# Tuning a nanobody against CysL

A glutamate on a strand of CysL, an HTH-type transcriptional regulator from Flavobacteriales, sits where the CDR2 and CDR3 loops of our starting nanobody meet. Around it lie other acidic residues and the hydrophobic face of a helix.

Target sequence: MAALNESFKGSIRLGASTTVAQYVLPKHLALFKKKFPEIQSELKDGNTEHIENLLAESKIDLGIVEGQSKRQNIKYIPFTKDEIVLCTGINNPTIKKTEITLSELQKLPLVIREQGSGSLEVIVSALKNVNVKFSHLNIEMILESSKSIKSYLLHSNAFAFLSVHSIFKELKNNELKIIDIKDLSIERYFYFIIQQGGSNHLKELFLKFMNRDNFKL

Starting nanobody: QVQLVESGGGLVQAGGSLRLSCTASGRTFSKLSMAWFRQAPGKERDRVSAITHTGLLTWYHDSVKGRFTISRDNAKNTVYLQMNSLKPEDTAVYYCAASRRRYPENIEEFDYWGQGTQVTVSS

Co-folded model of the target and the binder:
Amino acid sequence: MAALNESFKGSIRLGASTTVAQYVLPKHLALFKKKFPEIQSELKDGNTEHIENLLAESKIDLGIVEGQSKRQNIKYIPFTKDEIVLCTGINNPTIKKTEITLSELQKLPLVIREQGSGSLEVIVSALKNVNVKFSHLNIEMILESSKSIKSYLLHSNAFAFLSVHSIFKELKNNELKIIDIKDLSIERYFYFIIQQGGSNHLKELFLKFMNRDNFKL
Amino acid sequence: QVQLVESGGGLVQAGGSLRLSCTASGRTFSKLSMAWFRQAPGKERDRVSAITHTGLLTWYHDSVKGRFTISRDNAKNTVYLQMNSLKPEDTAVYYCAASRRRYPENIEEFDYWGQGTQVTVSS
Repeated sequence: MAALNESFKGSIRLGASTTVAQYVLPKHLALFKKKFPEIQSELKDGNTEHIENLLAESKIDLGIVEGQSKRQNIKYIPFTKDEIVLCTGINNPTIKKTEITLSELQKLPLVIREQGSGSLEVIVSALKNVNVKFSHLNIEMILESSKSIKSYLLHSNAFAFLSVHSIFKELKNNELKIIDIKDLSIERYFYFIIQQGGSNHLKELFLKFMNRDNFKL
Repeated sequence: QVQLVESGGGLVQAGGSLRLSCTASGRTFSKLSMAWFRQAPGKERDRVSAITHTGLLTWYHDSVKGRFTISRDNAKNTVYLQMNSLKPEDTAVYYCAASRRRYPENIEEFDYWGQGTQVTVSS
């Protein structure tokens, strides 16, 4: 009988977008395992569309994504805020100001993610909303992961838009710096995704655990 | 226009704790980056801690890392500074400040200031 929560057993299959899987979720999974040691967990990563497909095919029980697709039969539950910021290596001499204009942004050598990246789509959309066409940006390099982009920034004078969750360590260690952009803010949520109408006690337990304000045993 | 009101200051013995609060007027609090500054007599006003409008990024002066924690509650228009393991050198007037910049780096980038609250740490 698992009436007191500390006796939960079984397995849960998780999927997450790459940023969430690498930079957000692992600490929570470690704490979850410590709290519920008899629950087995696994995590698959991929882009938002891939994770949504795994959920729809019942290959995962719960996903965590950046997506805004709002697919039928998938429930999207806000998890936490995310912010995408312009950043560069701490020693980059190209910009000495703490804030730049949208015009100055367009002249900077940028590193971006690949086509099909959810993060790139959010960035493109935010720029369009302030009348900056993506085709007018100075693209120096395309790299397919946040980790590769960060390493490139540390060895170049380039700039990139990255999730704050992916750069906490580099900011703390004074390796990267954020450049503020006048009149541009790129904010979004990460979402839990579940199939509508499904029932799974471990899924609900995990959701409550992730919301620490409501997680009292 | 934003008005900032600090509270929670006082006298405490070394090793003790205090929690400072700063409540902001108006609907724009959730768009403001917030910081705590302090100023001891004869010294310059120094940034103690800062928190971005989303709360996702925080900064601490090296002298307070591990002892002080900044947080915010946008529903209550309030920013907090939990100060633990207080030392006599923490004695100062503490000021709440707010910036319309998302990532202010310099004191000049803070647009709004509170009147300050005294914190005194006795040996």

All structures and binding effects here are computed, not measured at the bench. Each step mutates the working design, the best so far, and is compared with it. Numbering is sequential along each chain rather than by an antibody scheme.

## Step 1: R101G

The nanobody's R101, in CDR3, forms a salt bridge with target E99. With glycine there, the design is predicted to bind worse. No reliable pose emerges, but lost charge and a floppier loop are plausible causes.

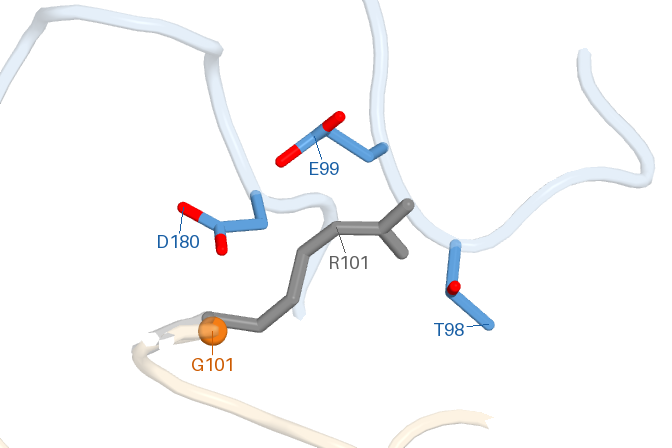
R101G near target T98, E99 and D180, with the old side chain gray, the new residue orange and target residues blue. Only one of the repeated predictions is pictured each time, with dashes for its possible hydrogen bonds; a bond that most other predictions lack is treated as absent in the text.

## Step 2: L57R

L57, in CDR2, rests against the target's helical V164, F168 and L171. The calculation strongly disfavors arginine. It cannot place the variant with confidence, and a charge probably suits this oily patch poorly.

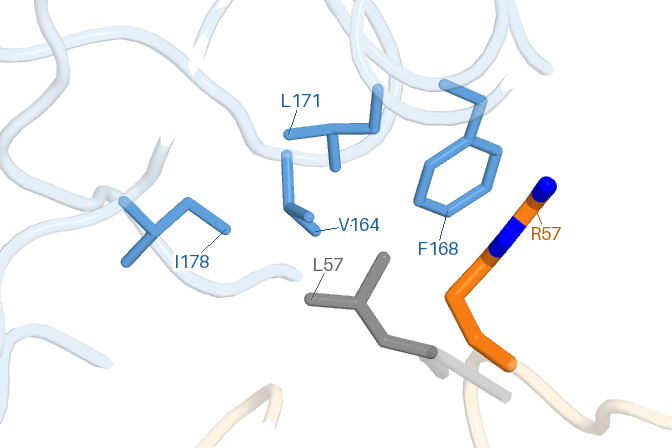
L57R beside target V164, F168 and L171.

## Step 3: Y103W

Y103, in CDR3, hydrogen-bonds to target E83 and contacts V85, I178 and D180. Tryptophan is predicted to improve binding and enters the working design.

W103 lies against target L171 and I178, where its larger ring may cover hydrophobic surface better. Its neighbors adjust: R102 gains a salt bridge to target E83, and R101 trades target E99 for the backbone of I178. The nanobody's L57 leaves target L171, and its K65 approaches the like-charged target K172.

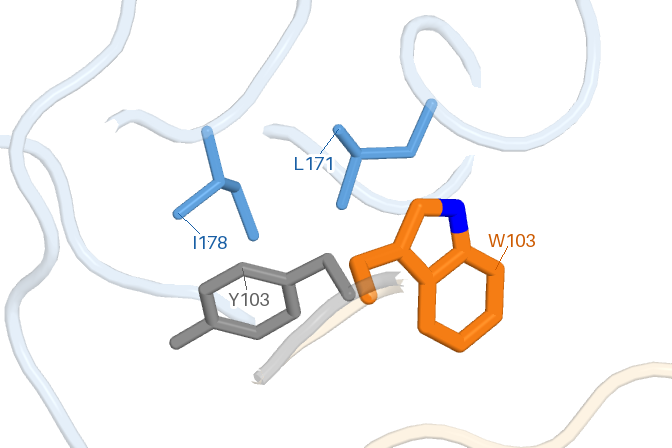
Y103W by target L171 and I178, with the old binder overlaid on the new pose.

## Step 4: L57R and R101M

L57 now touches target V164 and F168, while R101 meets target T98, D180 and the I178 backbone. The predicted effect is strongly negative, with no dependable pose. L57R could explain this, given step 2, but methionine may contribute.

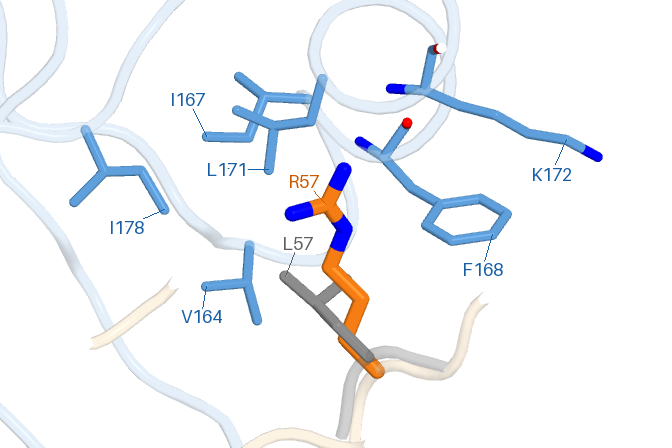
L57R overlaid on the earlier pose, near target V164, F168 and L171.

## Step 5: R102I

R102, in CDR3, forms salt bridges with target E83 and D180. Predicted binding is about unchanged, so arginine stays. Isoleucine nestles against target V85, I178 and D180, and the nanobody's H53 gains a hydrogen bond to E83. These contacts may offset the lost charge pairing.

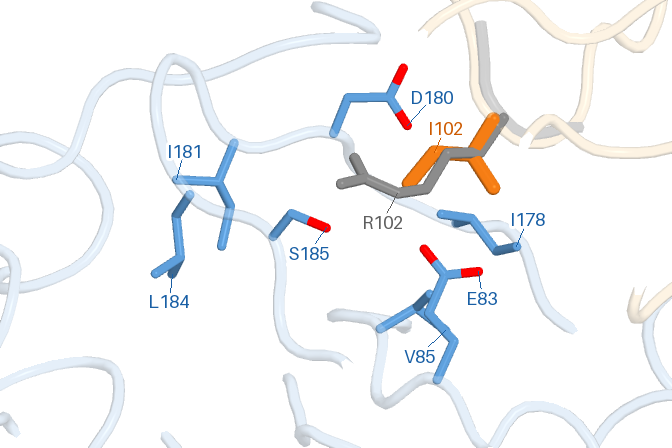
R102I among target E83, V85, I178 and D180.

## Step 6: T54V

T54, in CDR2, only grazes target E83 and E187. Valine is predicted to impair binding. It makes little contact itself, and the nanobody's L56 loses touch with E83. Valine resembles threonine in shape, so the missing hydroxyl may matter in these polar surroundings.

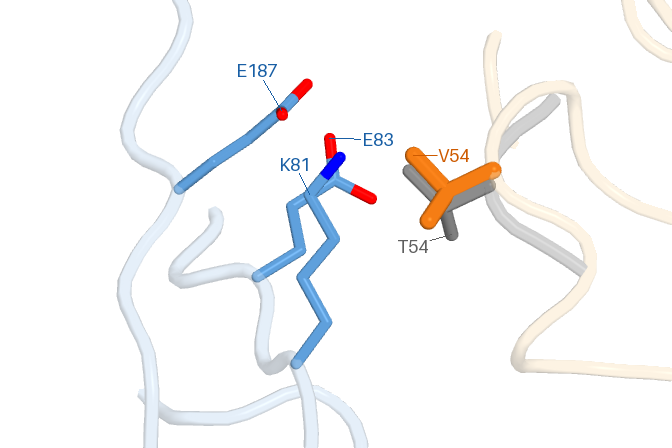
T54V near target K81, E83 and E187.

## Step 7: L56W

L56, in CDR2, fits against target K81, D82, E83 and V164. By the model, the tryptophan variant is far less likely to bind. Its placement is uncertain, but the ring may simply be too bulky.

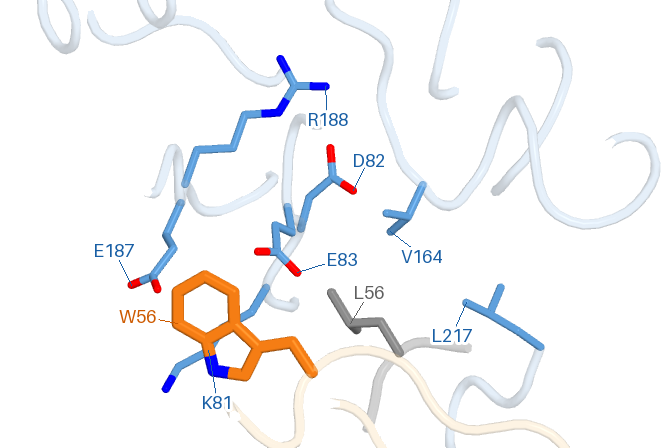
L56W beside target K81, D82, E83 and V164.

## Step 8: L56N and R101Y

L56 occupies that same niche, and R101 still meets target T98, I178 and D180. This pair is predicted to bind much worse and yields no trustworthy pose. Lost hydrophobic contact, lost charge or both could be responsible.

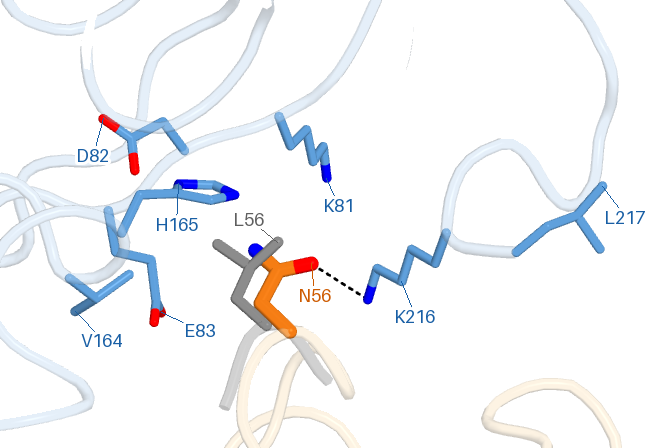
L56N near target K81, D82, E83 and V164.

## Step 9: T54N

T54 remains at the fringe of target E83 and E187. Asparagine is favored by the calculation and is carried forward. N54 hydrogen-bonds to E83, suggesting that its amide reaches a carboxylate that the shorter threonine engages poorly in this pose.

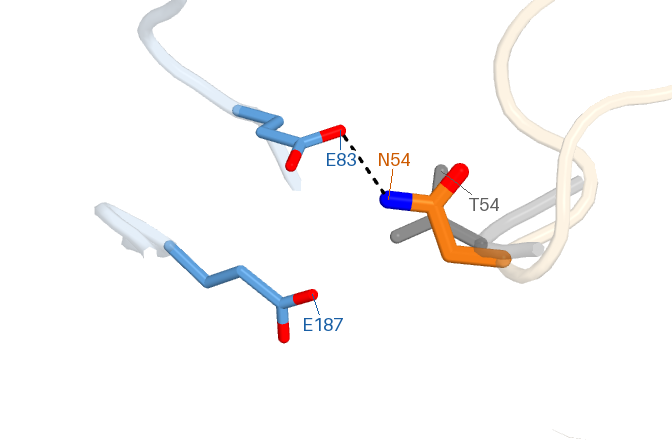
T54N beside target E83 and E187.

## Step 10: T52S and R102K

T52, in CDR2, has no lasting target contact, while R102 pairs with target E83 and D180. The predicted effect is positive, and both mutations join the working design.

S52 likewise makes no steady contact. K102 keeps the E83 salt bridge and a backbone hydrogen bond to D180, and adds a hydrogen bond to target S185. L57 loses target F168. Lysine may fit better, or serine may help shape its loop, but neither is tested alone.

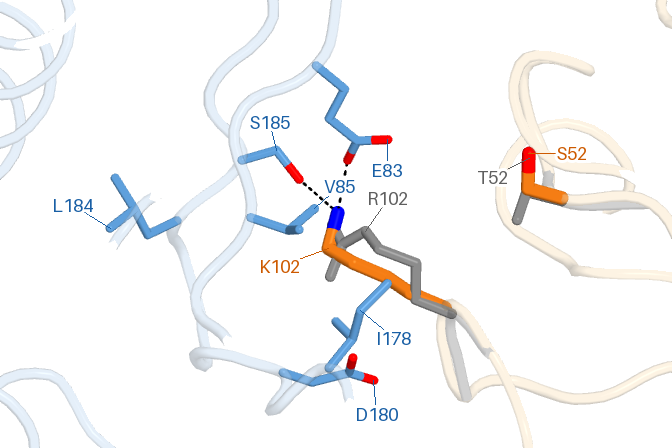
R102K and T52S, with target E83, I178, D180 and S185.

## Step 11: N54T and W103R

N54 hydrogen-bonds to target E83, and W103 covers target L171 and I178. Together the mutations are predicted to impair binding. The pose shifts: T54 bonds to E83 and R103 pairs with target D180, but both position 103 and L57 lose L171. New polar contacts apparently do not repay the lost hydrophobic ones, although either mutation could carry the cost.

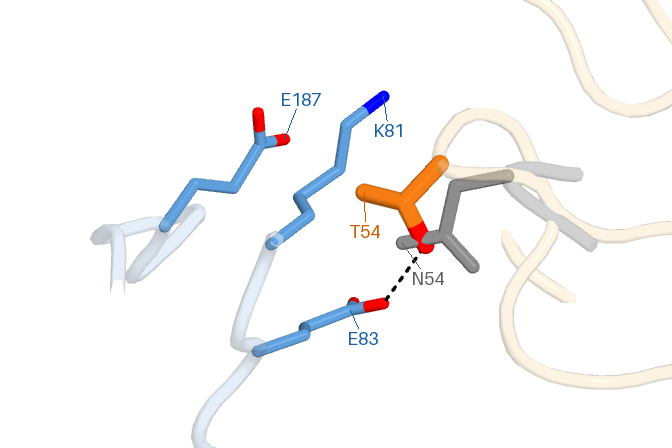
N54T near target K81, E83 and E187.

## Step 12: L56H and K102T

L56 touches target D82 and V164, and K102 engages target E83, I178, D180 and S185. The variant is strongly disfavored by the calculation. Without a credible pose, we can only suspect the polar ring at 56 or the short, uncharged side chain at 102.

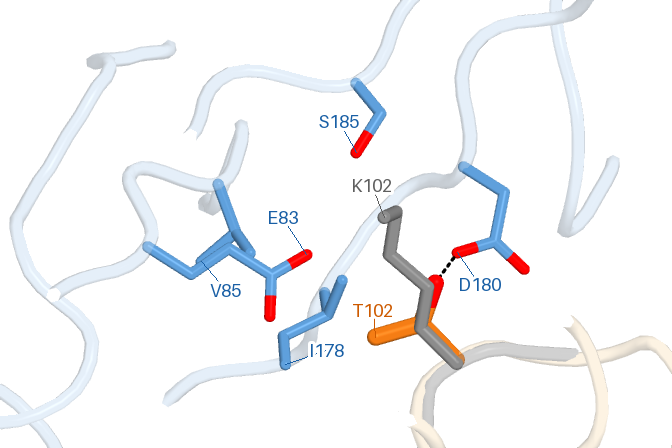
K102T among target E83, I178, D180 and S185.

## Step 13: L57R

L57 now leans on target V164 and L171. With arginine, the design is predicted to bind far worse. The nanobody shifts, R57 reaches target I178 and D180, and K102 loses its bridge to target E83. Satisfying the new charge seems to disrupt the existing interface.

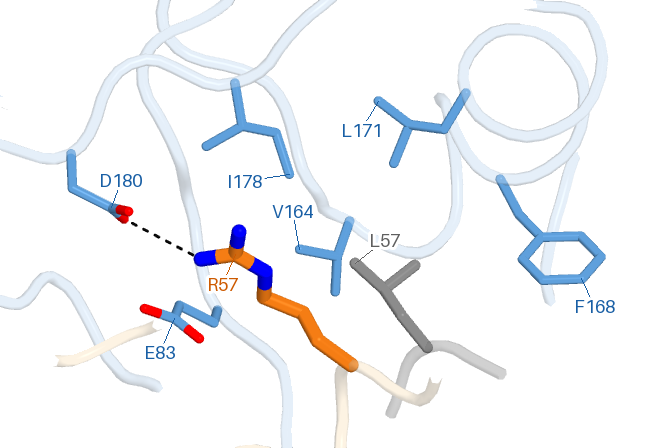
L57R with target V164, L171, I178 and D180.

## Step 14: R101I and K102L

R101 contacts target T98 and the I178 backbone, while K102 bridges to target E83. By the model, binding becomes much less likely. No pose is convincing, but removing positive charge beside an acidic surface is a plausible cause.

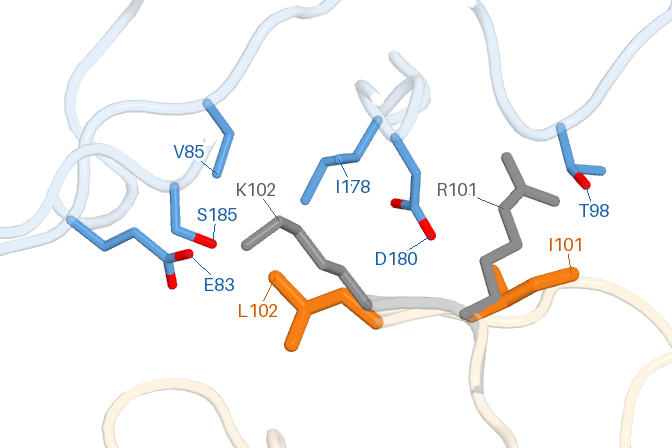
K102L and R101I overlaid on the earlier pose, near target E83, T98 and D180.

## Step 15: L57F and R101H

L57 sits on target V164 and L171, and R101 spans target T98 and I178. The predicted effect is sharply negative, and the geometry is unresolved. Phenylalanine may crowd the helix, or histidine may lack arginine's reach.

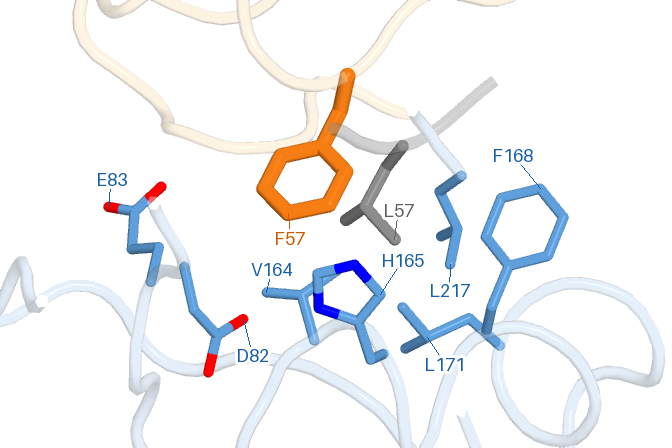
L57F beside target V164, F168 and L171.

## Step 16: R101N

R101 lies along target T98 and hydrogen-bonds to the I178 backbone. The calculation disfavors asparagine. N101 bonds to T98 instead, probably being too short to reach I178.

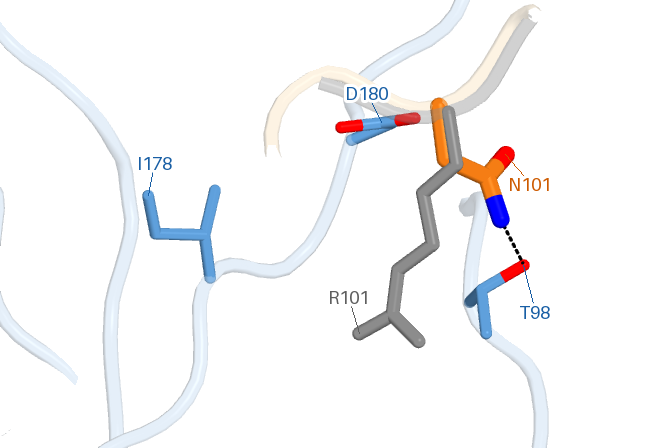
R101N near target T98, I178 and D180.

## Step 17: N54Y and T58R

N54 bonds to target E83, while T58, also in CDR2, brushes target F168. This variant is predicted to bind worse. Y54 contacts target K81 and hydrogen-bonds to E187, and R58 scarcely reaches target L217. The nanobody's E105 also leaves target K177. Losing the E83 bond may matter, but the mutations cannot be separated.

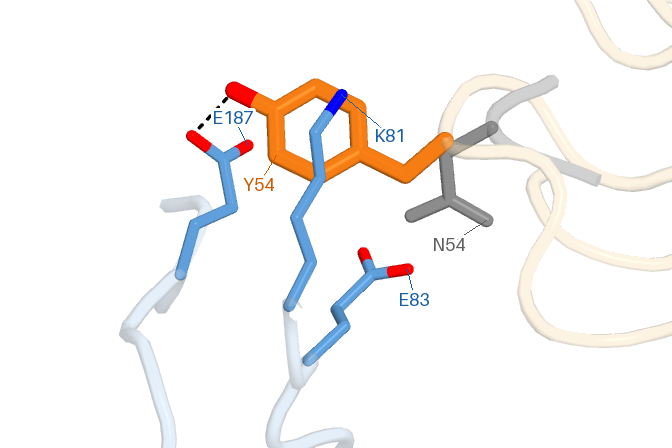
N54Y beside target K81, E83 and E187.

## Step 18: R101I

R101 still touches target T98 and the I178 backbone. Isoleucine is predicted to impair binding severely. It keeps the T98 contact but cannot supply the hydrogen bond, and E105 loses target K177. Hydrophobic contact alone seems insufficient here.

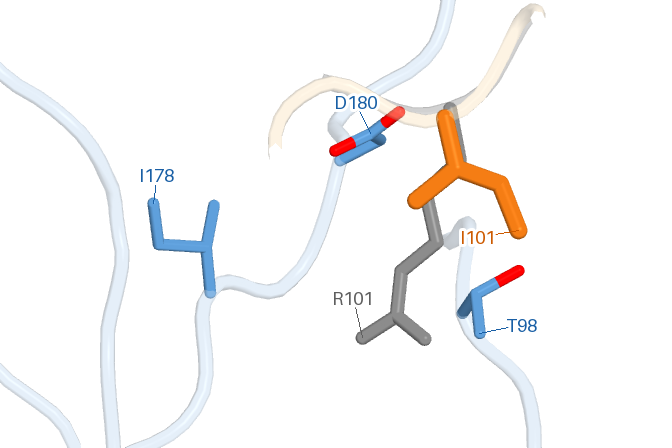
R101I near target T98, I178 and D180.

## What CysL wants from a binder

The best design carries T52S, T54N, R102K and Y103W. It has a confidently modelled interface and is predicted to bind far better than the start.

Final sequence: QVQLVESGGGLVQAGGSLRLSCTASGRTFSKLSMAWFRQAPGKERDRVSAISHNGLLTWYHDSVKGRFTISRDNAKNTVYLQMNSLKPEDTAVYYCAASRRKWPENIEEFDYWGQGTQVTVSS

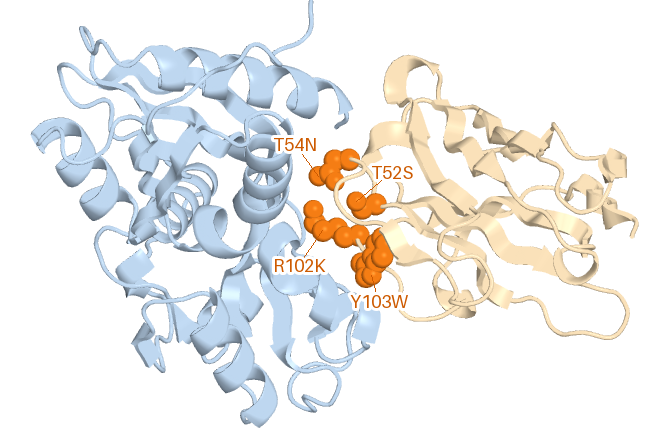
The final complex, with the target pale blue, the binder pale orange and the mutated side chains as orange spheres.

The predictions favor hydrophobic cover for target V164, L171 and I178, supplied by leucines at binder positions 56 and 57 and tryptophan at 103. Around target E83 they favor hydrogen-bond donors and positive charge, supplied by H53, N54 and K102, although isoleucine matches arginine at 102 in an earlier design. At binder position 101 they prefer arginine, which reaches the target's backbone.

The calculations argue against arginine at 57, tryptophan at 56, valine at 54 and shorter, uncharged residues at 101. They also suggest that a new salt bridge is a poor trade when it shifts the pose and gives up hydrophobic contact with the helix.